Engineer: The target is an HTH LytTR-type domain-containing protein from Bacteroidota.

Target sequence: MQSFFFIHLKGKFVRIDVKDIRYALSVAHHVKICVEQGTFIPHLSLKQLETILPVKSFCRVNRGTLVALNRIISFDKDEVVLKDIRFSFGDKYRKELEGKITVMLHQGGSSVKDVQSVAKKTSCAFQE

Starting antibody Fv, numbered sequentially along each chain: VH: QVQLQQWGAGLLKPSETLSLTCGVYGESISGQLWSWVRQPPGKRLEWIGEINDSGYSLYHPSLKSRVTISLDMSKNQFSLNLTSVTAADTAVYFCARNSVESGFALDPWGQGTLVTVSS VL: DIQMTQSPSFVSASVGDRVTITCRASQGINNELAWYQQKPGKAPKLVIYAASSLQSGVPSRFSGSGSGTEFTLTISSLQPEDFATYYCQHLIHLPSFGQGTKLEIK

Folding the sequences together gives this model.
């Protein structure tokens, strides 16, 4: 697995280290790739960026946002929270995120009915 | 030729909610990044926050608890709400586009709206 | 947070002069810096982006330079319409503006 890639910016190929990426936003015909100490704005689509990034390390959380999984601080049904930043969490993206992370479910369901009901409804639970 | 025009009430009492609207003409608000900035009398420009139409928002920490930026896709407008205003919120308020072509620098800007909060 | 400091705060100069305004960032910002011109009662106008790129429609007498922490805006031959206040802005996380440099024409 490549730990870095290059993007084309202003006639140059510029290195991006995968570990430095916090999130990426689709803006017009560009993607804003936000890293620890700055941004890159290549003429790429979010889909093109997704194609080259490690599938297990990144997730789309809404139609215009891709986040690095190791940068997620918390999430609930409505939003995903990174340091200083919040993103709306789209319903159709929830299953993908839940399939890529491990969630320790709280102890619930004390009966066969409760267990069956939880298994049908719960793919991820976050309690505060 | 993108143009931004803004409107809203310019005189408020303490504890009221500041509400301004920015109309976007000549391009769609969809898929773009939009900002609010303010300038207290005789002081520097102060960035308030930015938003897009896919669920991203970022606000200045000093205003985060009181500020909301919203988009109205049907009217091609975005708005600023600042709750619980005080005299310290007196400023000229500007809307602006984060220009992809200009490294997300702000271009163009709205004409500005002076908001005065009485003592 | 990254703080932006401009110098000088005030410049008085004559038409035809070369004027240089400096902006200093408290941390490295690579080239993610913009310069704006603001005339009294008007909205700011973008002059320079990416530290050195001239915005479309801005006269070629304006130029920007610098990277990292120190940046300059230069007007090579000052014109009467260049009377304004100039602001730098970093474009990293939580953007912020310098305090401004007021340029007066003698």
């Amino acid at each position: 697995m490549q730990s870095f890639f290059f993007i084309h910016l202003k006639g140059k190929f510029v290195r991006i280290d995968v570990k430095d990426i916090r999130y990426a936003l689709s803006v017009a015909h560009h993607v804003k790739i936000c890293v620890e100490q700055g941004t890159f704005i290549p003429h790429l689509s979010l889909k093109q960026l997704e194609t080259i990034l490690p599938v297990k390390s990144f997730c789309r959380v809404n139609r215009g946002t891709l986040v690095a999984l190791n940068r997620i601080i918390s999430f609930d049904k409505d939003e995903v929270v990174l340091k200083d930043i919040r993103f709306s969490f789209g319903d159709k993206y929830r299953k993908e995120l839940e399939g890529k992370i491990t969630v320790m479910l709280h102890q619930g369901g004390s009966s066969v009915k409760d267990v069956q009901s939880v298994a049908k409804k719960t793919s991820c639970a976050f309690q505060e | 030729q993108v143009q931004l025009q803004q409107w809203g009430a310019g005189l408020l009492k303490p504890s009221e909610t500041l509400s301004l609207t920015c109309g976007v003409y000549g391009e769609s608000i969809s898929g773009q990044l939009w900002s609010w900035v303010r300038q207290p009398p005789g002081k520097r420009l102060e960035w308030i926050g930015e938003i897009n139409d896919s669920g991203y928002s970022l606000y200045h920490p000093s205003l985060k608890s009181r500020v909301t930026i919203s988009l109205d896709m049907s009217k091609n407008q975005f708005s600023l709400n600042l709750t619980s205003v005080t005299a310290a919120d007196t400023a000229v308020y500007f809307c602006a586009r984060n220009s992809v072509e200009s490294g997300f620098a702000l271009d163009p800007w709205g004409q500005g709206t002076l908001v005065t909060v009485s003592s | 947070d990254i703080q932006m400091t401009q110098s000088p705060s005030f410049v008085s100069a004559s038409v035809g002069d070369r004027v240089t305004i400096t902006c200093r960032a408290s941390q490295g910002i690579n080239n993610e810096l913009a310069w704006y011109q603001q005339k009294p009662g008007k909205a700011p106008k973008l002059v320079i982006y990416a530290a050195s790129s001239l915005q479309s429609g801005v006269p070629s007498r304006f130029s920007g330079s610098g990277s990292g922490t120190e940046f300059t805006l230069t007007i090579s031959s000052l014109q009467p319409e260049d009377f304004a206040t100039y602001y730098c802005q970093h474009l990293i996380h939580l953007p912020s503006f310098g305090q401004g440099t007021k340029l007066e024409i003698k």

All structures and binding effects here are computed, not measured.

What does light E32Y, in CDR-L1, do?

Analyst: It is predicted to be strongly deleterious. Light Glu32 hydrogen-bonds to the backbone and side chain of target Thr39. The variant has no reliable pose, so it is only an inference that a bulky ring fits this polar contact poorly.

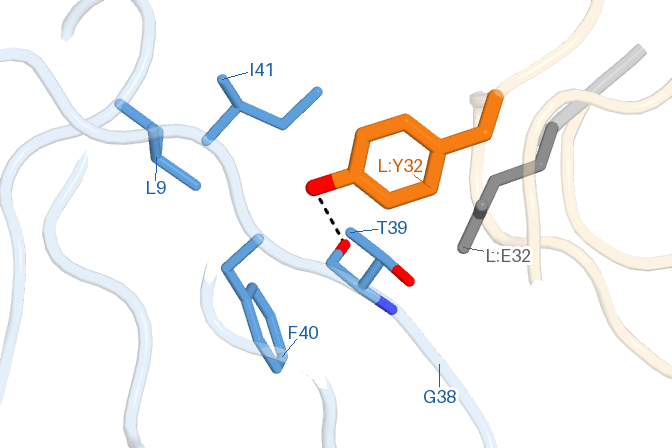
Light E32Y near target Gly38, Thr39 and Phe40, with the old side chain gray, the new one orange and target residues blue. The close-ups each come from a single predicted structure, whose polar contacts are dashed; a bond that most other predictions lack is treated as absent in the text.

Engineer: What about heavy Y56N with light A50S?

Analyst: Computed binding goes down sharply. Heavy Tyr56, in CDR-H2, rests against target Leu25, Ile85 and Phe87, while light Ala50 only grazes target Lys10. A small polar asparagine probably covers that hydrophobic patch badly, but the pose is uncertain and neither edit is isolated.

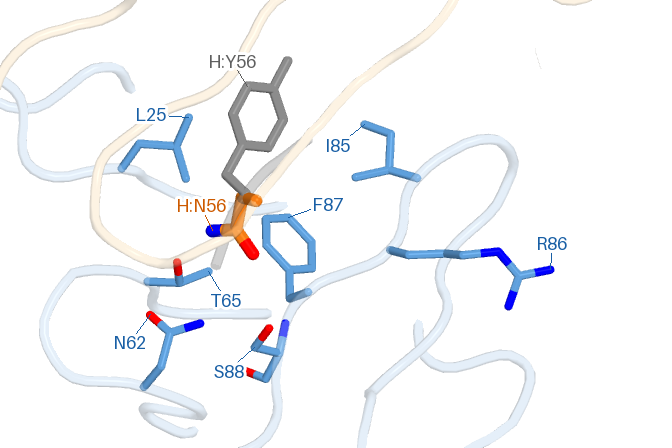
Heavy Y56N, laid onto the earlier design's pose, beside target Leu25, Ile85 and Phe87.

Engineer: And heavy V100L, in CDR-H3?

Analyst: It ranks far lower. Heavy Val100 sits against target Val27 and His30. Leucine is also hydrophobic but longer, which suggests limited room, though there is no dependable pose to confirm it.

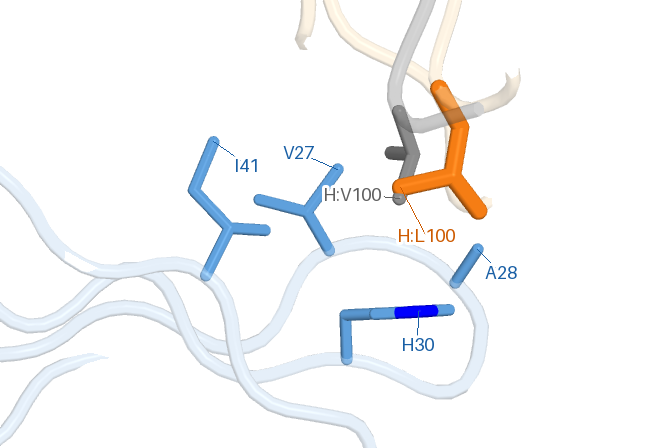
Heavy V100L beside target Val27 and His30.

Engineer: How does heavy G31I with light I92N fare?

Analyst: The predicted effect is negative. Heavy Gly31, in CDR-H1, forms a backbone-to-backbone hydrogen bond with target Ala28, and light Ile92 brushes target Gln37 and Gly38. A branched side chain might hinder that close backbone approach, but the variant cannot be placed confidently.

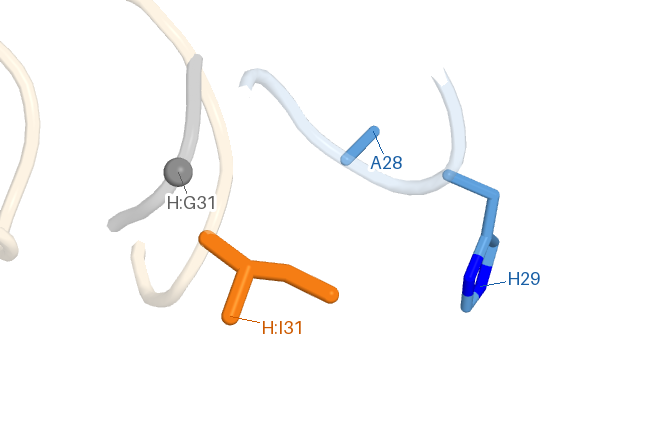
Heavy G31I near target Ala28 and His29.

Engineer: What happens with heavy Y56F and heavy N98F?

Analyst: The pair ranks higher and becomes the best design so far. Heavy Phe56 keeps tyrosine's hydrophobic partners. In CDR-H3, heavy Asn98 has no steady contact, whereas Phe98 reaches target Ile41. Heavy Leu33 gains target Val27, and heavy Phe104 trades target Val27 and Lys32 for Thr39. Added nonpolar contact may explain the gain, though neither edit can claim it alone.

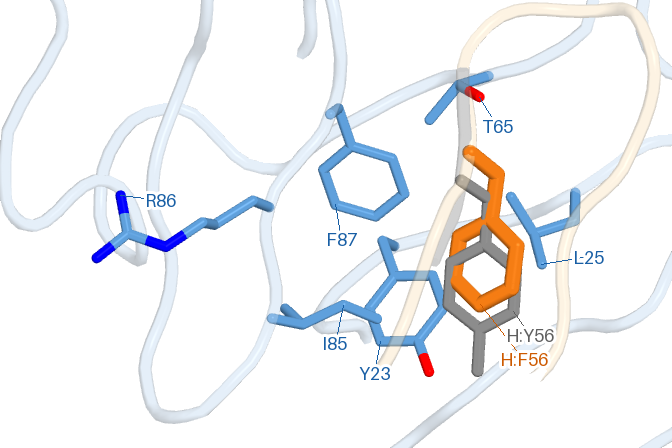
Heavy Y56F among target Leu25, Ile85 and Phe87.

Engineer: On that design, what about heavy S54Q with heavy V100P?

Analyst: Computed binding goes down. Heavy Gln54, in CDR-H2, keeps serine's backbone hydrogen bond to target Asn62 but loses its packing against Arg63. Heavy Pro100 retains target His30 but not Val27, and heavy Phe98 leaves target Ile41. Either edit could be responsible.

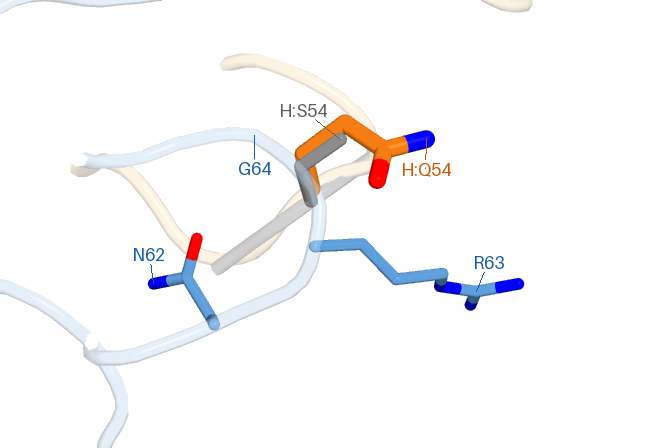
Heavy S54Q beside target Asn62, Arg63 and Gly64.

Engineer: And heavy F104G with light E32N?

Analyst: This is predicted to be beneficial, and both edits carry forward. Heavy Phe104 lies against target Thr39 and Ile41, while glycine hardly reaches Ile41. Light Asn32 keeps the bond to the target Thr39 backbone, though not to its side chain. Heavy Phe98 gains target Val27 and heavy Val100 gains target Ile41, so removing the ring may let CDR-H3 settle closer.

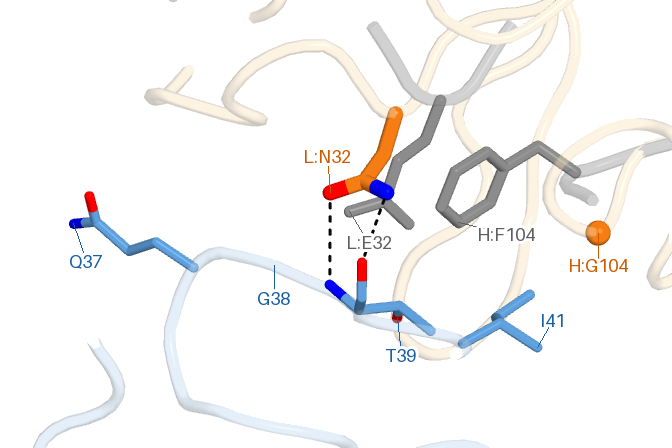
Light E32N and heavy F104G near target Gly38, Thr39 and Ile41.

Engineer: What does heavy V100P do alone, in this new setting?

Analyst: It ranks higher, giving the best design so far. Proline holds target Val27 and His30 but gives up Ile41. Light His93 gains packing and a hydrogen bond to the backbone of target Asp84, while some contacts disappear, including heavy Ser57's backbone bond with target Arg86. Proline's compact ring may steady the loop. The earlier decline could reflect the accompanying edit or the different surroundings.

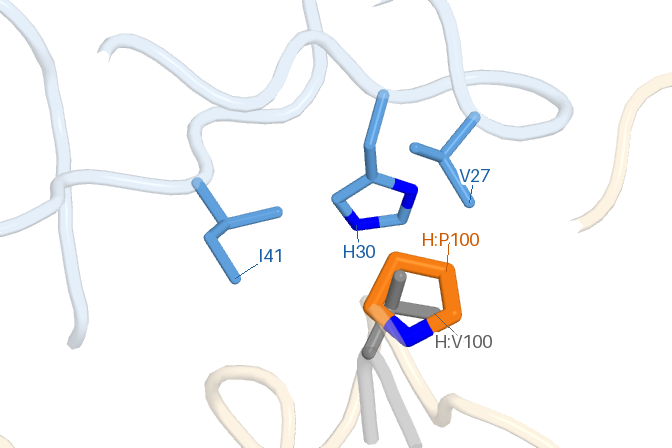
Heavy V100P beside target Val27, His30 and Ile41.

Engineer: How about heavy F56V?

Analyst: The predicted effect is strongly negative. Valine still meets target Leu25 and Phe87 but misses Ile85, which heavy Leu58 picks up, and light His93 loses its hydrogen bond. Being hydrophobic seems insufficient here: the patch apparently needs the breadth of an aromatic ring.

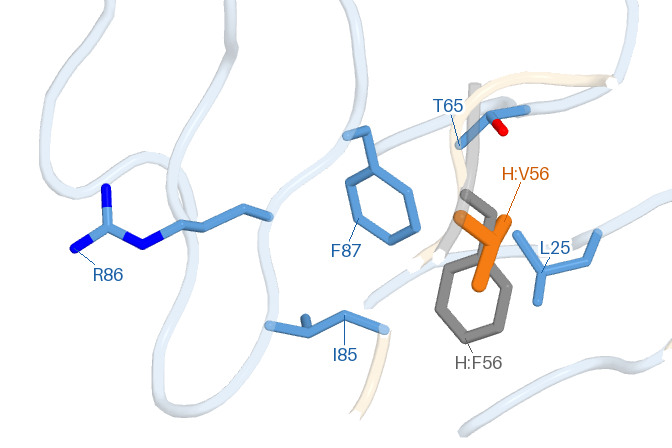
Heavy F56V among target Leu25, Ile85 and Phe87.

Engineer: What about heavy S54Q with light L91E?

Analyst: That variant ranks lower. Heavy Gln54 swaps packing against target Arg63 for packing and a hydrogen bond at Gly64. Heavy Asp53 loses its salt bridge and hydrogen bond to target Arg63, and light His93 loses its bond too. Light residue 91, in CDR-L3, only skims target Thr39 either way. The contacts do not show which edit costs more.

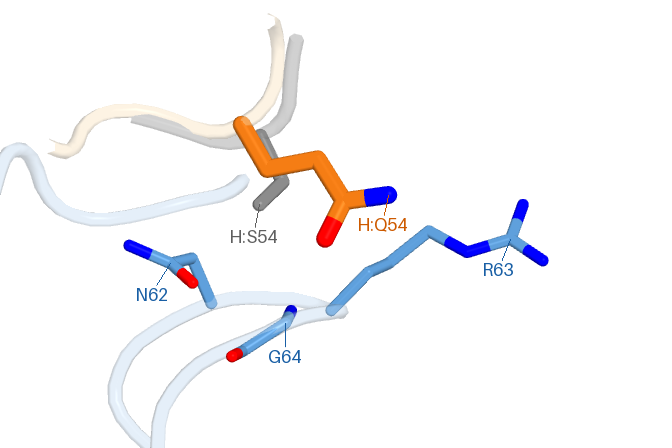
Heavy S54Q with target Asn62, Arg63 and Gly64.

Engineer: And light N32D with light S53K?

Analyst: The pair is predicted to be deleterious. Light Lys53, in CDR-L2, meets target Lys10 more closely than serine does, bringing like charges together. Light Asp32 loses the bond to the target Thr39 backbone, and light His93's bond also goes. Both repulsion and lost hydrogen bonds may contribute.

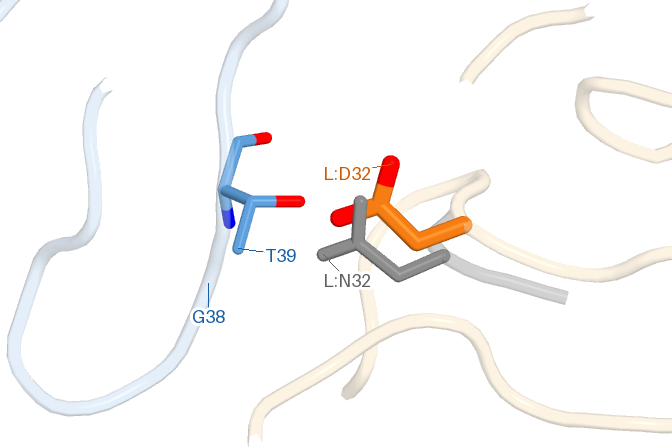
Light N32D near target Gly38 and Thr39.

Engineer: What comes of heavy S54E with heavy F56Y?

Analyst: It is predicted to be neutral, so the best design so far stays. Heavy Glu54 forms a salt bridge with target Arg63 as heavy Asp53 loses its own, possibly an even exchange. Heavy Tyr56 covers the same hydrophobic residues as phenylalanine.

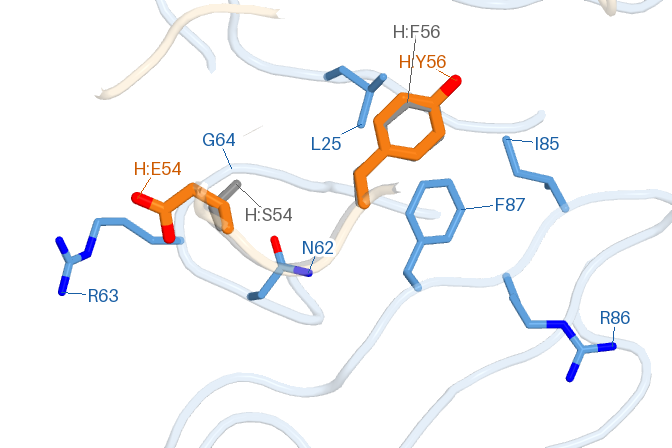
Heavy F56Y and S54E with target Leu25, Arg63, Ile85 and Phe87.

Engineer: How do heavy L33F and heavy P100F fare?

Analyst: Computed binding goes down steeply. Heavy Leu33, in CDR-H1, and heavy Pro100 both lean on target Val27, with proline also touching His30. Two large rings probably crowd that spot, although no trustworthy pose emerges.

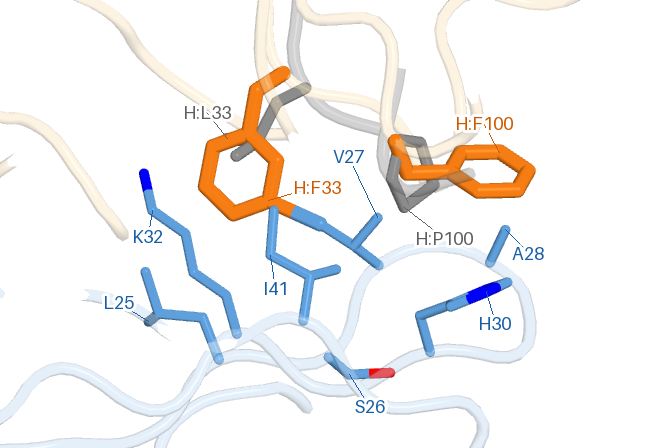
Heavy P100F and L33F around target Val27 and His30.

Engineer: What about light N32I alone?

Analyst: It ranks lower. Isoleucine touches target Thr39, but its side chain cannot replace asparagine's hydrogen bond to that backbone. Light His93 also leaves target Asp84. This suggests that the site favors a hydrogen-bonding partner over nonpolar contact.

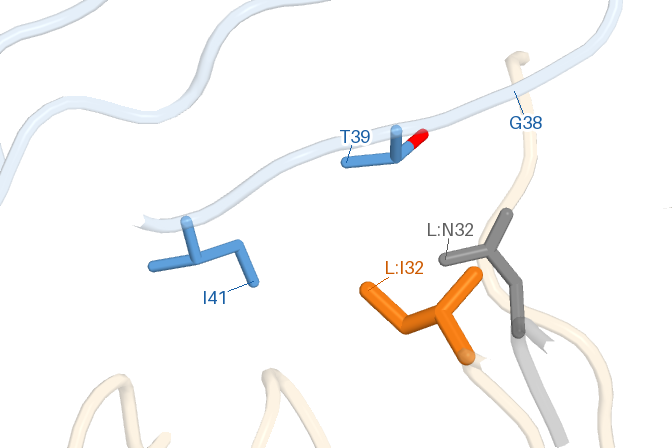
Light N32I beside target Gly38, Thr39 and Ile41.

Engineer: And heavy S54Q with heavy F56Y?

Analyst: Computed binding is about unchanged, and neither edit is kept. Heavy Tyr56 preserves the aromatic contacts, and heavy Gln54 keeps the backbone bond to target Asn62 while shifting from Arg63 to Gly64. Heavy Asp53 again loses its bonds to target Arg63, so that loss alone need not lower the ranking.

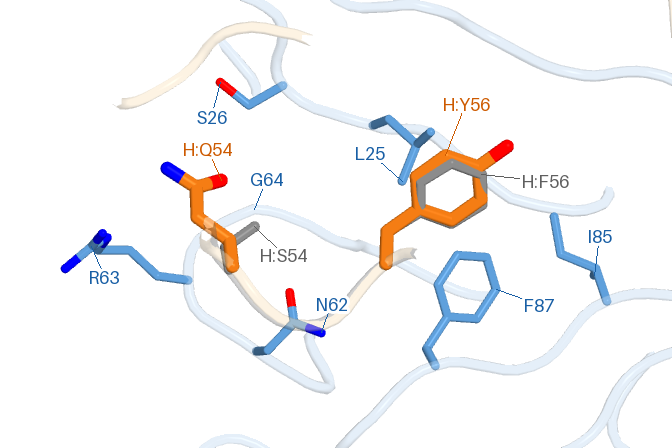
Heavy F56Y and S54Q with target Leu25, Asn62, Gly64 and Phe87.

Engineer: What does heavy D53T with light S53N do?

Analyst: The predicted effect is negative. Uncharged heavy Thr53 loses both of aspartate's bonds to target Arg63, while light residue 53 still only grazes target Lys10. Heavy Ser54 also loses target Arg63, and light His93 loses target Asp84. The combined loosening may matter more than the salt bridge itself.

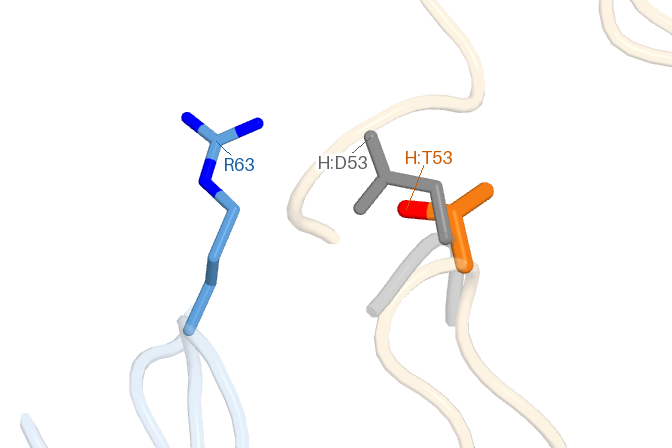
Heavy D53T near target Arg63.

Engineer: How about heavy G104I with light I92S?

Analyst: It ranks far lower. Heavy Ile104 adds packing against target Thr39 and Ile41, and light Ser92 touches target Gly38 as isoleucine does. However, light Tyr49 loses its hydrogen bond to target Lys10, and light His93 switches from target Asp84 to Arg22. Bulk at heavy 104 may displace the light chain, though the edits are not separated.

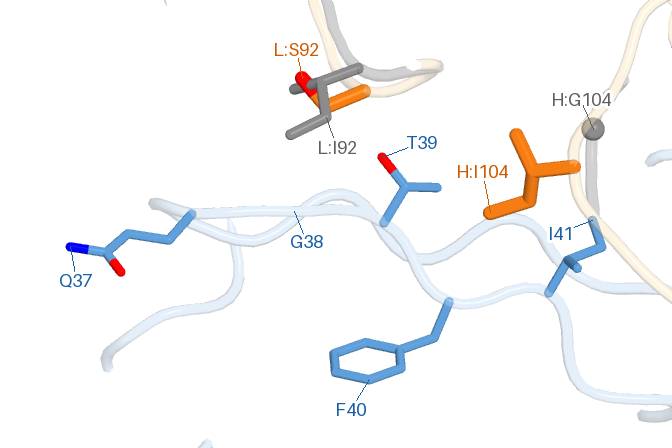
Light I92S and heavy G104I near target Gly38, Thr39 and Ile41.

Engineer: Which design is best overall?

Analyst: The one with heavy Y56F, N98F, V100P and F104G plus light E32N. It ranks far higher than the start, and its predicted interface is confident.

Its sequence: VH: QVQLQQWGAGLLKPSETLSLTCGVYGESISGQLWSWVRQPPGKRLEWIGEINDSGFSLYHPSLKSRVTISLDMSKNQFSLNLTSVTAADTAVYFCARFSPESGGALDPWGQGTLVTVSS VL: DIQMTQSPSFVSASVGDRVTITCRASQGINNNLAWYQQKPGKAPKLVIYAASSLQSGVPSRFSGSGSGTEFTLTISSLQPEDFATYYCQHLIHLPSFGQGTKLEIK

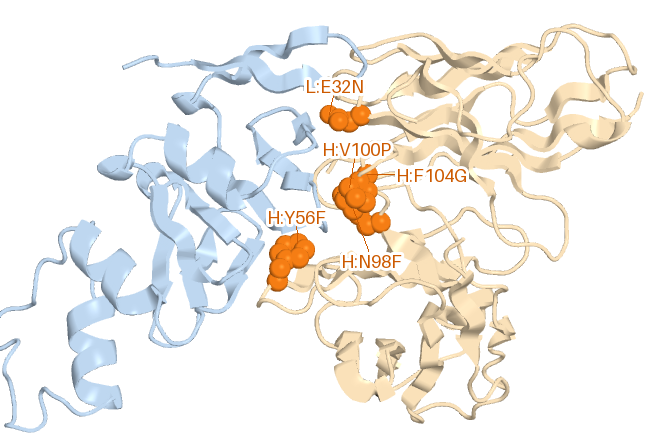
The whole final complex, target pale blue and binder pale orange, with side chains that differ from the start as orange spheres.

Engineer: What does this target want from a binder?

Analyst: The predictions favor an aromatic ring at heavy 56, spanning target Leu25, Ile85 and Phe87. Around target Val27, His30 and Ile41, they favor heavy Leu33, Phe98 and a compact Pro100, with Gly104 apparently leaving room.

They also favor hydrogen bonds to the target's backbone: light Asn32 to Thr39, light His93 to Asp84, heavy Gly31 to Ala28 and heavy Gly55 to Ser88. Heavy Asp53 and Ser54 suit target Arg63 and Asn62, with some tolerance for longer polar residues at heavy 54.

They argue against small side chains at heavy 56, larger ones at heavy 100, and bulky or nonpolar ones at light 32. Added bulk at heavy 31, 33 or 104 also looks unfavorable, though that evidence comes only from paired edits.